# Designing a minibinder for an IPExxxVDY family protein

The target is an IPExxxVDY family protein from a Flavobacteriaceae bacterium.

Target sequence: MESLKKQKYHLTFDEVDPKFILAIYSGLPSYRLAFLINTCLFSQLKREKDLDFYKDVKFPYFFFQDEVLQIEYRLIKNKTSQISKKQPIDSSPLNSLFNETASLEETFYVLPECKEADYFLVLDGEFGDDQLAHIEHEITKLEDVLSAYYIPFENIKSKTHLTF

Starting binder: SEMRRRLRDPSVRRRFLAFLLRQPEIREQVGNVVGDVDELPDSEIIEILVGLADLLGEATIERYFAAFLAEEAAQ

This is the structural model for those sequences.
């Protein structure tokens, strides 16, 4: 009985409120990007508990809430790579004397449908068009940000990953 | 390098980050992004130091490390 009720509520379309999502393409370390954003947007992003949607996989997450303006900024690293130990190409005893153990890298994503984005700046609250354009402009202007552009929230399949 | 060798020790990393965050010019740049150093997990200490090294440049971070060692030796 309980599982049927939970399954029923889990299927509602109102589970995740619409948000503005700026995809950011940059090789900057997460703290460096957070420092820069706080400077150019006059925000106070602070590291919060990492996002975890996969077993033992965590994604850096920074949060700022402006209670006066009723807006929230979330900086999220889209990619986390883990190195796992795998058997060498050939596990025969003879070849193990001459072979090196290969490391395999597995990459996980907050939004797997947007694998090329390095970060997302998720904007929640009442933003005007001028504010959204200003934010996009300031982020794109940052040194070592290759590009930034908004993704339509309705096109996101992994919306449950954005239920902070 | 000597800095990289010493920073393999987690306690050295944590104390060095604490030292950096006491420097006025660094606190001015990083504001409230970093929480209480004593409460941070070691993996987060590493991420912050990487971000600071990228921000300051390797030569600058090495100068701070030398100052850190001098402060520790004086205590």

All structures and outcomes here are computed predictions, not measurements.

## L52→I

What happens when L52, in helix 4 of the binder, becomes isoleucine? The starting design cannot be placed reliably on the target, so the leucine has no known partner.

The variant ranks better and becomes the baseline. The binder now settles into a pose, with I52 grazing the target's Y31. So slight a contact does little to explain the gain.

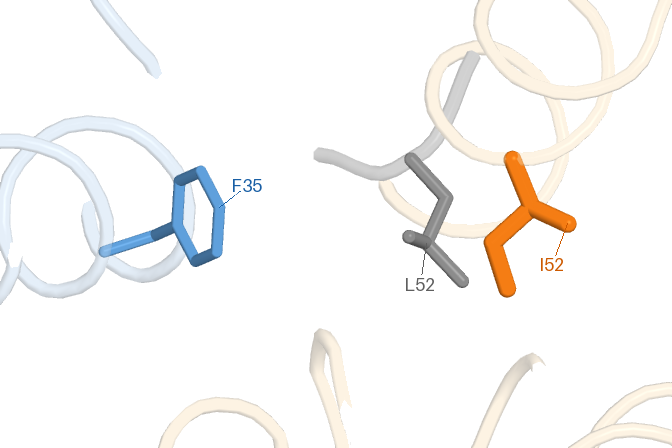
L52→I is shown near the target's F35, with the old side chain gray, the new one orange and target residues blue. In every panel, a dashed line is a polar contact in that particular model; a bond that most other predictions lack is treated as absent in the text.

## V34→A and P41→D

How does the binder respond to a smaller residue in helix 3 and an acidic one in the following loop? V34 brushes the target's R47, while P41 has no consistent partner.

The pair ranks worse, and the pose becomes uncertain. Less hydrophobic surface or a floppier loop could be responsible, but the two cannot be separated. The baseline stays.

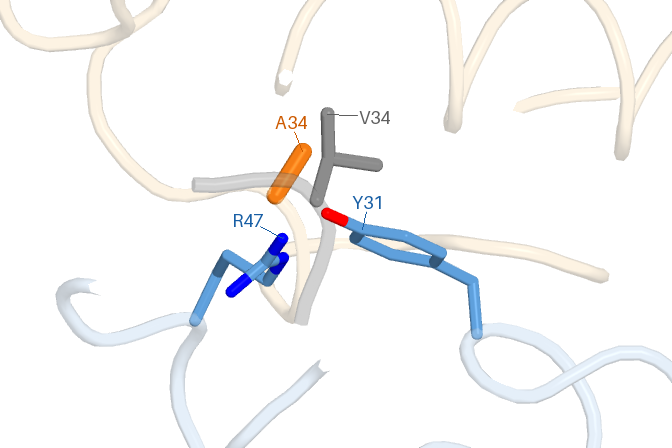
V34→A is shown with the target's Y31 and R47.

## G35→I

What does a branched side chain do at G35, a binder loop residue lightly touching the target's R47?

The variant ranks lower and is dropped. No dependable binding mode remains. Glycine allows backbone angles that are difficult for isoleucine, and this loop may need that freedom.

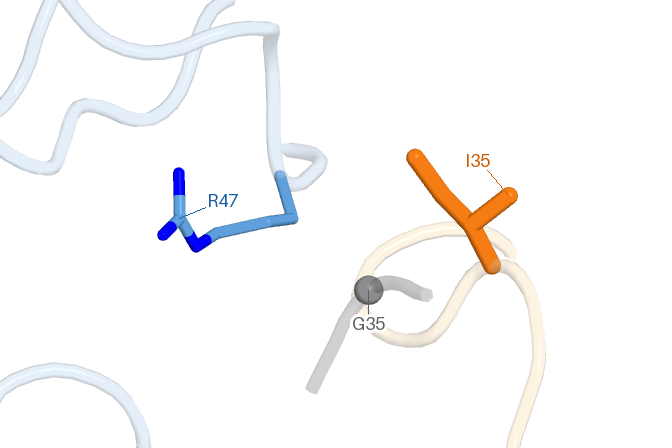
G35→I is shown with the target's R47.

## E47→Y and I52→V

How do tyrosine and valine fare together in the binder's helix 4? E47 makes a backbone hydrogen bond to the target's Y31, and I52 just reaches the same residue.

Predicted binding is weaker, so neither mutation is kept. The binder's placement is no longer clear. Added bulk at 47 or reduced bulk at 52 might disturb the fit around Y31.

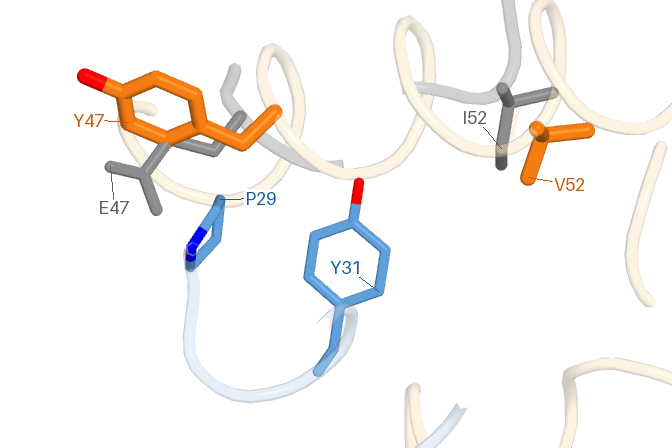
E47→Y and I52→V are shown with the target's P29 and Y31.

## N32→K and V33→I

What follows from lengthening two neighbors in the binder's helix 3? N32 lies against the target's K46 and shares a backbone-to-backbone hydrogen bond with its R47. V33 nestles among the target's Y31, A34 and F35.

This variant ranks worse and is set aside. It has no reliable pose. Lysine may be repelled by the two basic target residues, or isoleucine may overfill a snug site.

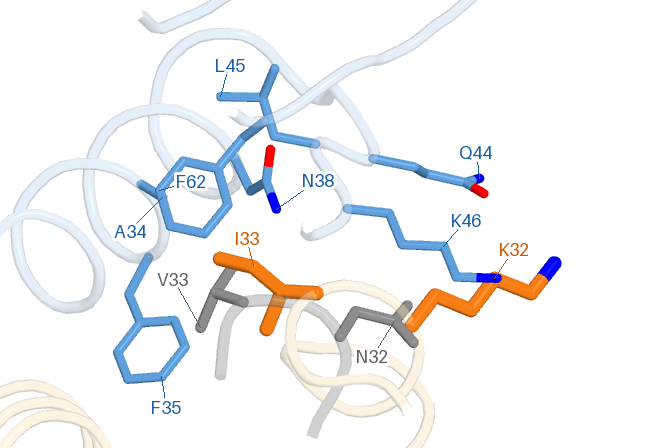
N32→K and V33→I are shown with target residues including A34, F35, N38, K46 and F62.

## E44→V

What happens when valine replaces E44 in the binder's helix 4? The glutamate forms a salt bridge with the target's R47, but also sits near the like-charged D50 of the target.

The mutation is predicted to be very damaging and is discarded. The binder loses its defined position. Valine cannot pair with arginine, and losing that bridge probably outweighs any relief from repulsion.

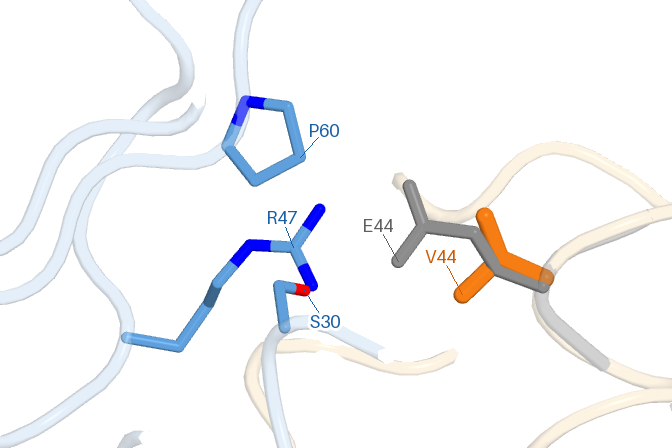
E44→V is laid onto the earlier design's pose, with the target's S30, R47 and P60.

## G35→E and L40→Y

How do glutamate and tyrosine fare in the binder loop, where G35 and L40 each skim the target's R47?

Together they rank lower, leaving the baseline in place. The pose is too uncertain to show whether glutamate meets the arginine. Both replacements of G35 accompany a decline, which fits a need for glycine, though tyrosine could also contribute.

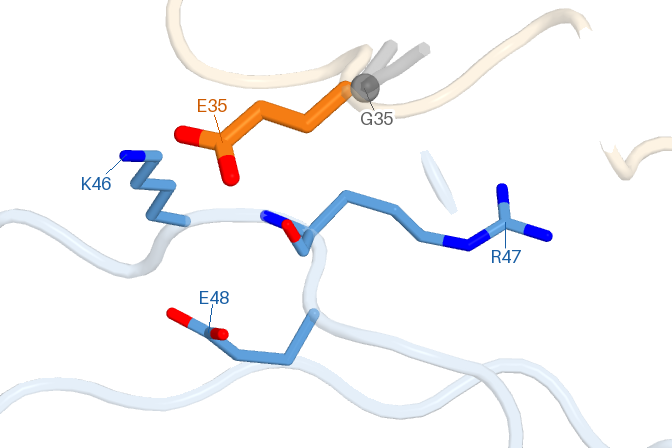
G35→E is laid onto the earlier design's pose, with the target's K46, R47 and E48.

## I48→V

What is the effect of trimming one carbon from I48, which rests against the target's Y31 from the binder's helix 4?

The mutation is predicted to be tolerated, with about the same rank, and the baseline keeps isoleucine. V48 still meets Y31, so either branched hydrophobic residue seems sufficient.

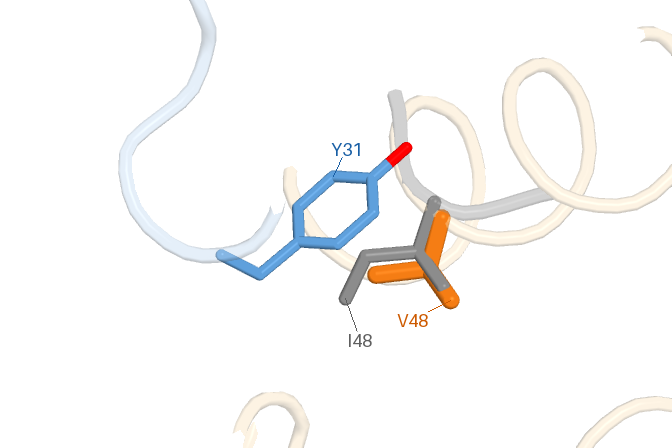
I48→V is shown with the target's Y31.

## V30→F

What does an aromatic ring do at V30, a residue in the binder's helix 3 with no lasting target contact?

The variant ranks far better and becomes the baseline. F30 now presses against the target's Y31. The larger side chain probably spans a gap that valine cannot, burying more nonpolar surface against the tyrosine ring.

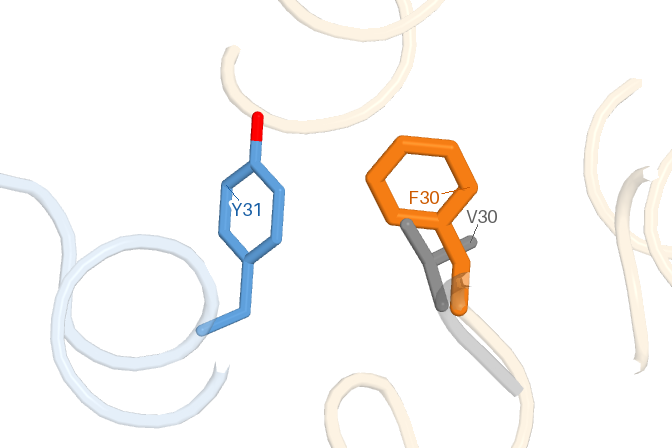
V30→F is shown with the target's Y31.

## I52→L and L56→Y

What happens when the binder's helix 4 regains its original leucine at 52 and takes a tyrosine at 56? In the current baseline, neither I52 nor L56 consistently touches the target.

The pair ranks much higher, and both mutations are carried forward. L52 only grazes the target's Y31, and Y56 makes no stable contact with the target. Elsewhere, the binder's F30 now also meets the target's F35, and its V34 settles against Y31.

The benefit may be indirect, through a change in how the helices sit together. Neither mutation can be credited alone, and the earlier preference for isoleucine at 52 may depend on its surroundings.

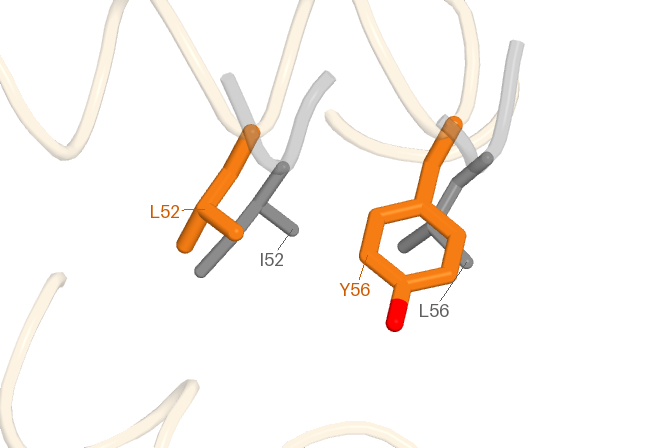
I52→L and L56→Y are shown, with no target residue close enough to be drawn.

## Q29→Y

How does tyrosine compare with Q29, which leans on the target's F35 from the binder's helix 3?

It ranks far worse and is not kept. Y29 still meets F35, but the binder's F30 no longer does, and its N32 loses both the contact with the target's K46 and the backbone bond to the target's R47.

The binder's V33 takes over that bond and reaches the target's F62, while its E44 gains a hydrogen bond to the target's Y31. The rigid ring seems to push helix 3 into a less favorable position, despite these new contacts.

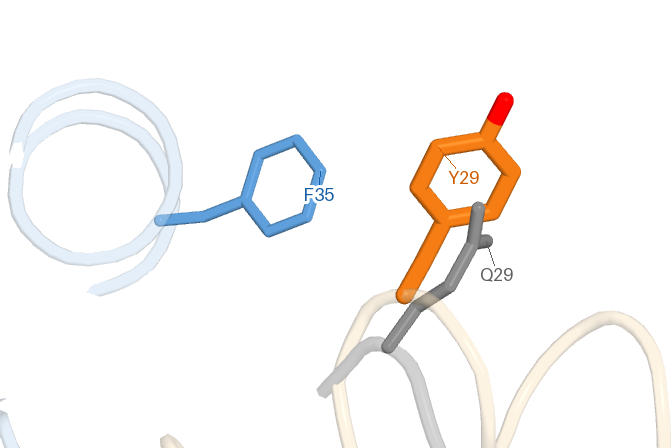
Q29→Y is shown with the target's F35.

## L40→K and E47→Q

What comes of adding a positive charge to the binder's loop and removing a negative one from helix 4? L40 brushes the target's R47, and E47 rests on the target's P29.

Predicted binding is much weaker, and the baseline stands. K40 hydrogen-bonds to the target's Y31 but brings a like charge close to R47. Q47 leaves P29 and only skims the target's S30. Repulsion is a plausible cause, though this variant alone cannot separate the mutations.

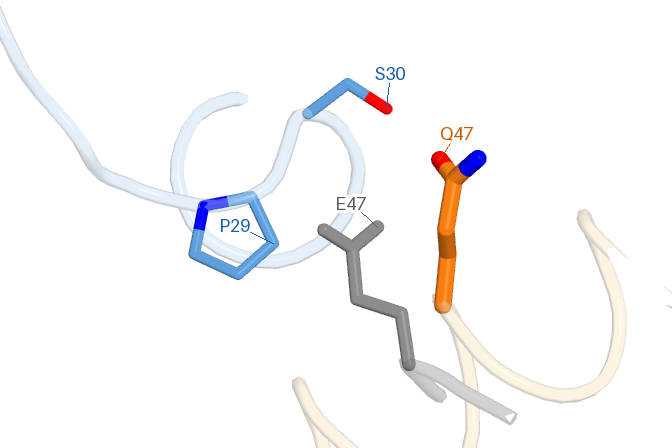
E47→Q is shown with the target's P29 and S30.

## E47→Q

What does glutamine do by itself in place of the binder's E47, which lies against the target's P29?

The rank is essentially unchanged, and the baseline retains glutamate. Q47 keeps the P29 contact, so the charge appears dispensable. This points to L40→K, alone or in combination with glutamine, as the source of the previous loss.

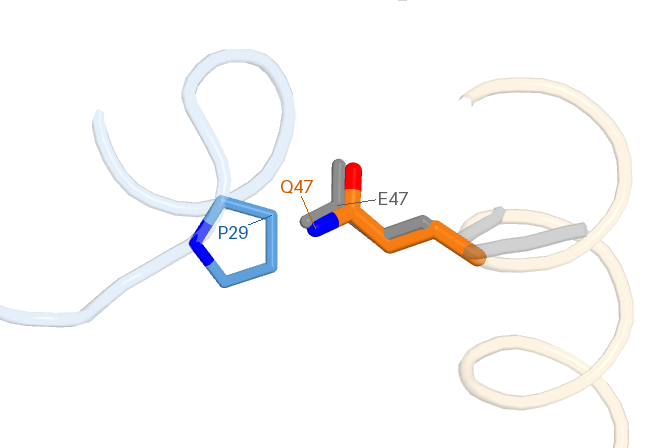
E47→Q is shown with the target's P29.

## E44→Q

How does the same swap fare at the binder's E44, the salt-bridge partner of the target's R47?

The variant ranks far lower and is dropped. Q44 still hydrogen-bonds to R47, but it is neutral. Since the side chain's size hardly changes, the lost charge attraction is the likely cause.

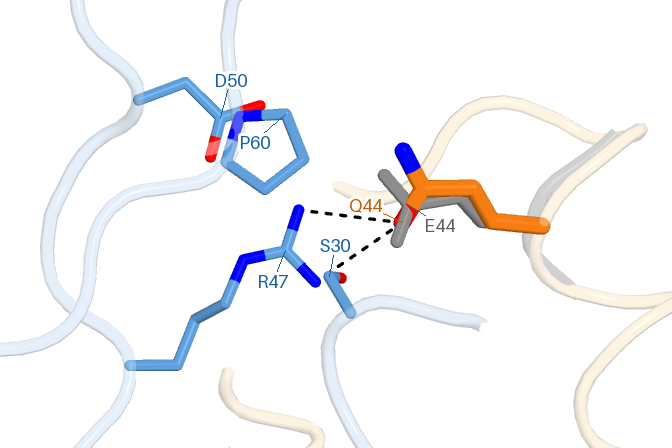
E44→Q is shown with the target's S30, R47, D50 and P60.

## E44→D

What happens if the binder's E44, paired with the target's R47, keeps its charge but loses a carbon?

The mutation is predicted to be highly damaging, so glutamate stays. D44 preserves the salt bridge and both touches and hydrogen-bonds to the target's Y31. The binder's E47 also gains a hydrogen bond to the backbone of the target's S30.

As with Q29→Y, however, the binder's N32 lets go of the target's K46 and R47, while V33 takes the backbone bond and meets the target's F62. The shorter acid may have to pull the binder out of its preferred position to reach the arginine.

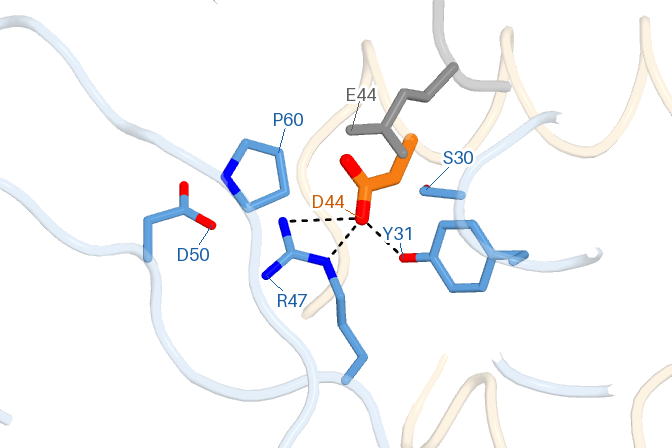
E44→D is shown with the target's S30, Y31, R47, D50 and P60.

## Q29→R

How does arginine fare at the binder's Q29, which lies against the target's F35?

It ranks about level with the baseline, which keeps glutamine. R29 maintains the F35 contact. Both side chains are flexible and can probably lie along the ring without the displacement seen with tyrosine.

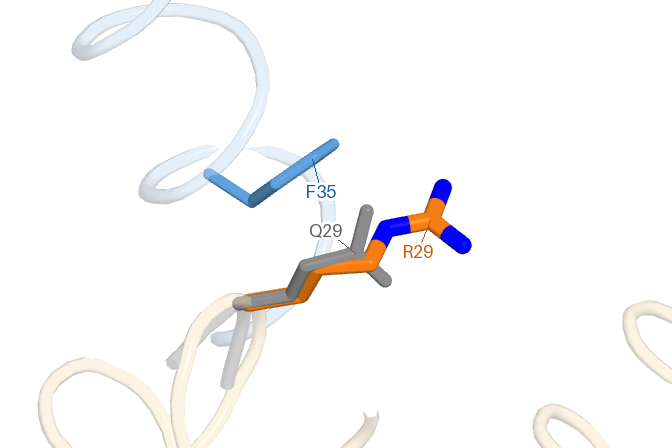
Q29→R is shown with the target's F35.

## E44→Q and E47→D

What results from changing both of these glutamates in the binder's helix 4? E44 forms the salt bridge to the target's R47, and E47 sits against the target's P29.

The combination ranks far worse and is discarded. Q44 again offers R47 only a hydrogen bond, while D47 leaves P29 and grazes the target's Y31. E44→Q alone causes a large drop, so the effect of aspartate remains unclear.

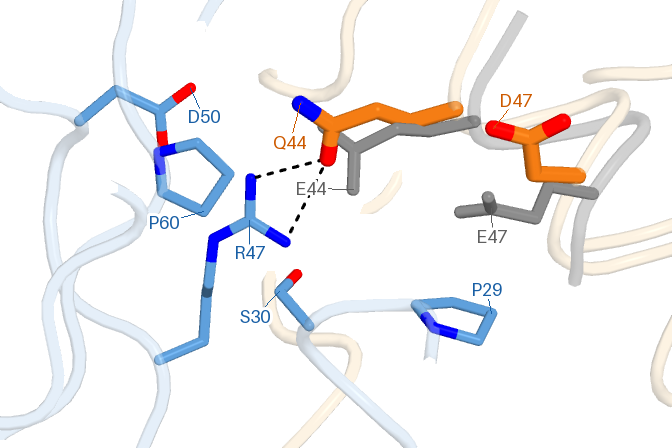
E44→Q and E47→D are shown with the target's P29, S30, R47, D50 and P60.

## The best design

The best design carries V30→F and L56→Y, with position 52 back to leucine. It ranks far better than the start and has a confidently predicted interface.

Final binder: SEMRRRLRDPSVRRRFLAFLLRQPEIREQFGNVVGDVDELPDSEIIEILVGLADLYGEATIERYFAAFLAEEAAQ

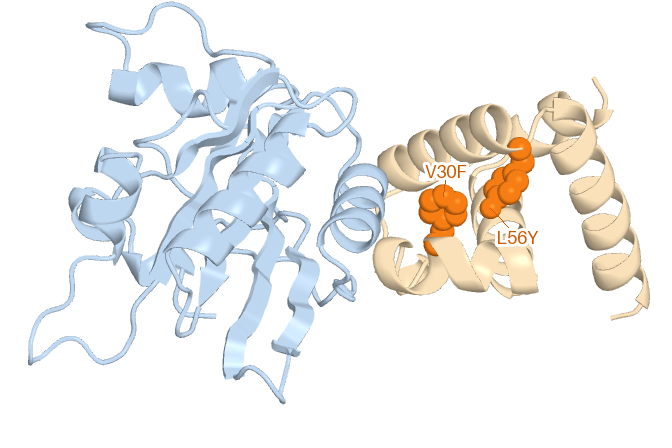
The whole final complex shows the target in pale blue, the binder in pale orange and the side chains that differ from the start as orange spheres.

## What this target wants from a binder

The predictions favor hydrophobic cover for the target's Y31 and F35. The binder supplies this with an aromatic F30, compact V33 and V34, and isoleucine or valine at 48. Tyrosine at 56 with leucine at 52 seems to support that arrangement indirectly.

They also favor glutamate at binder position 44, where both charge and length appear to matter for pairing with the target's R47. Nearby, the binder's N32 lies against the target's K46 and bonds to the backbone of R47. There is more freedom at binder position 29, where glutamine or arginine suits the target's F35, and at 47, where glutamate or glutamine suits the target's P29.

The predictions argue against shortening or neutralizing the binder's E44, placing tyrosine at 29 and replacing the loop's G35. Lysine near the target's K46 and R47 also looks unfavorable, though it is tested only alongside other mutations.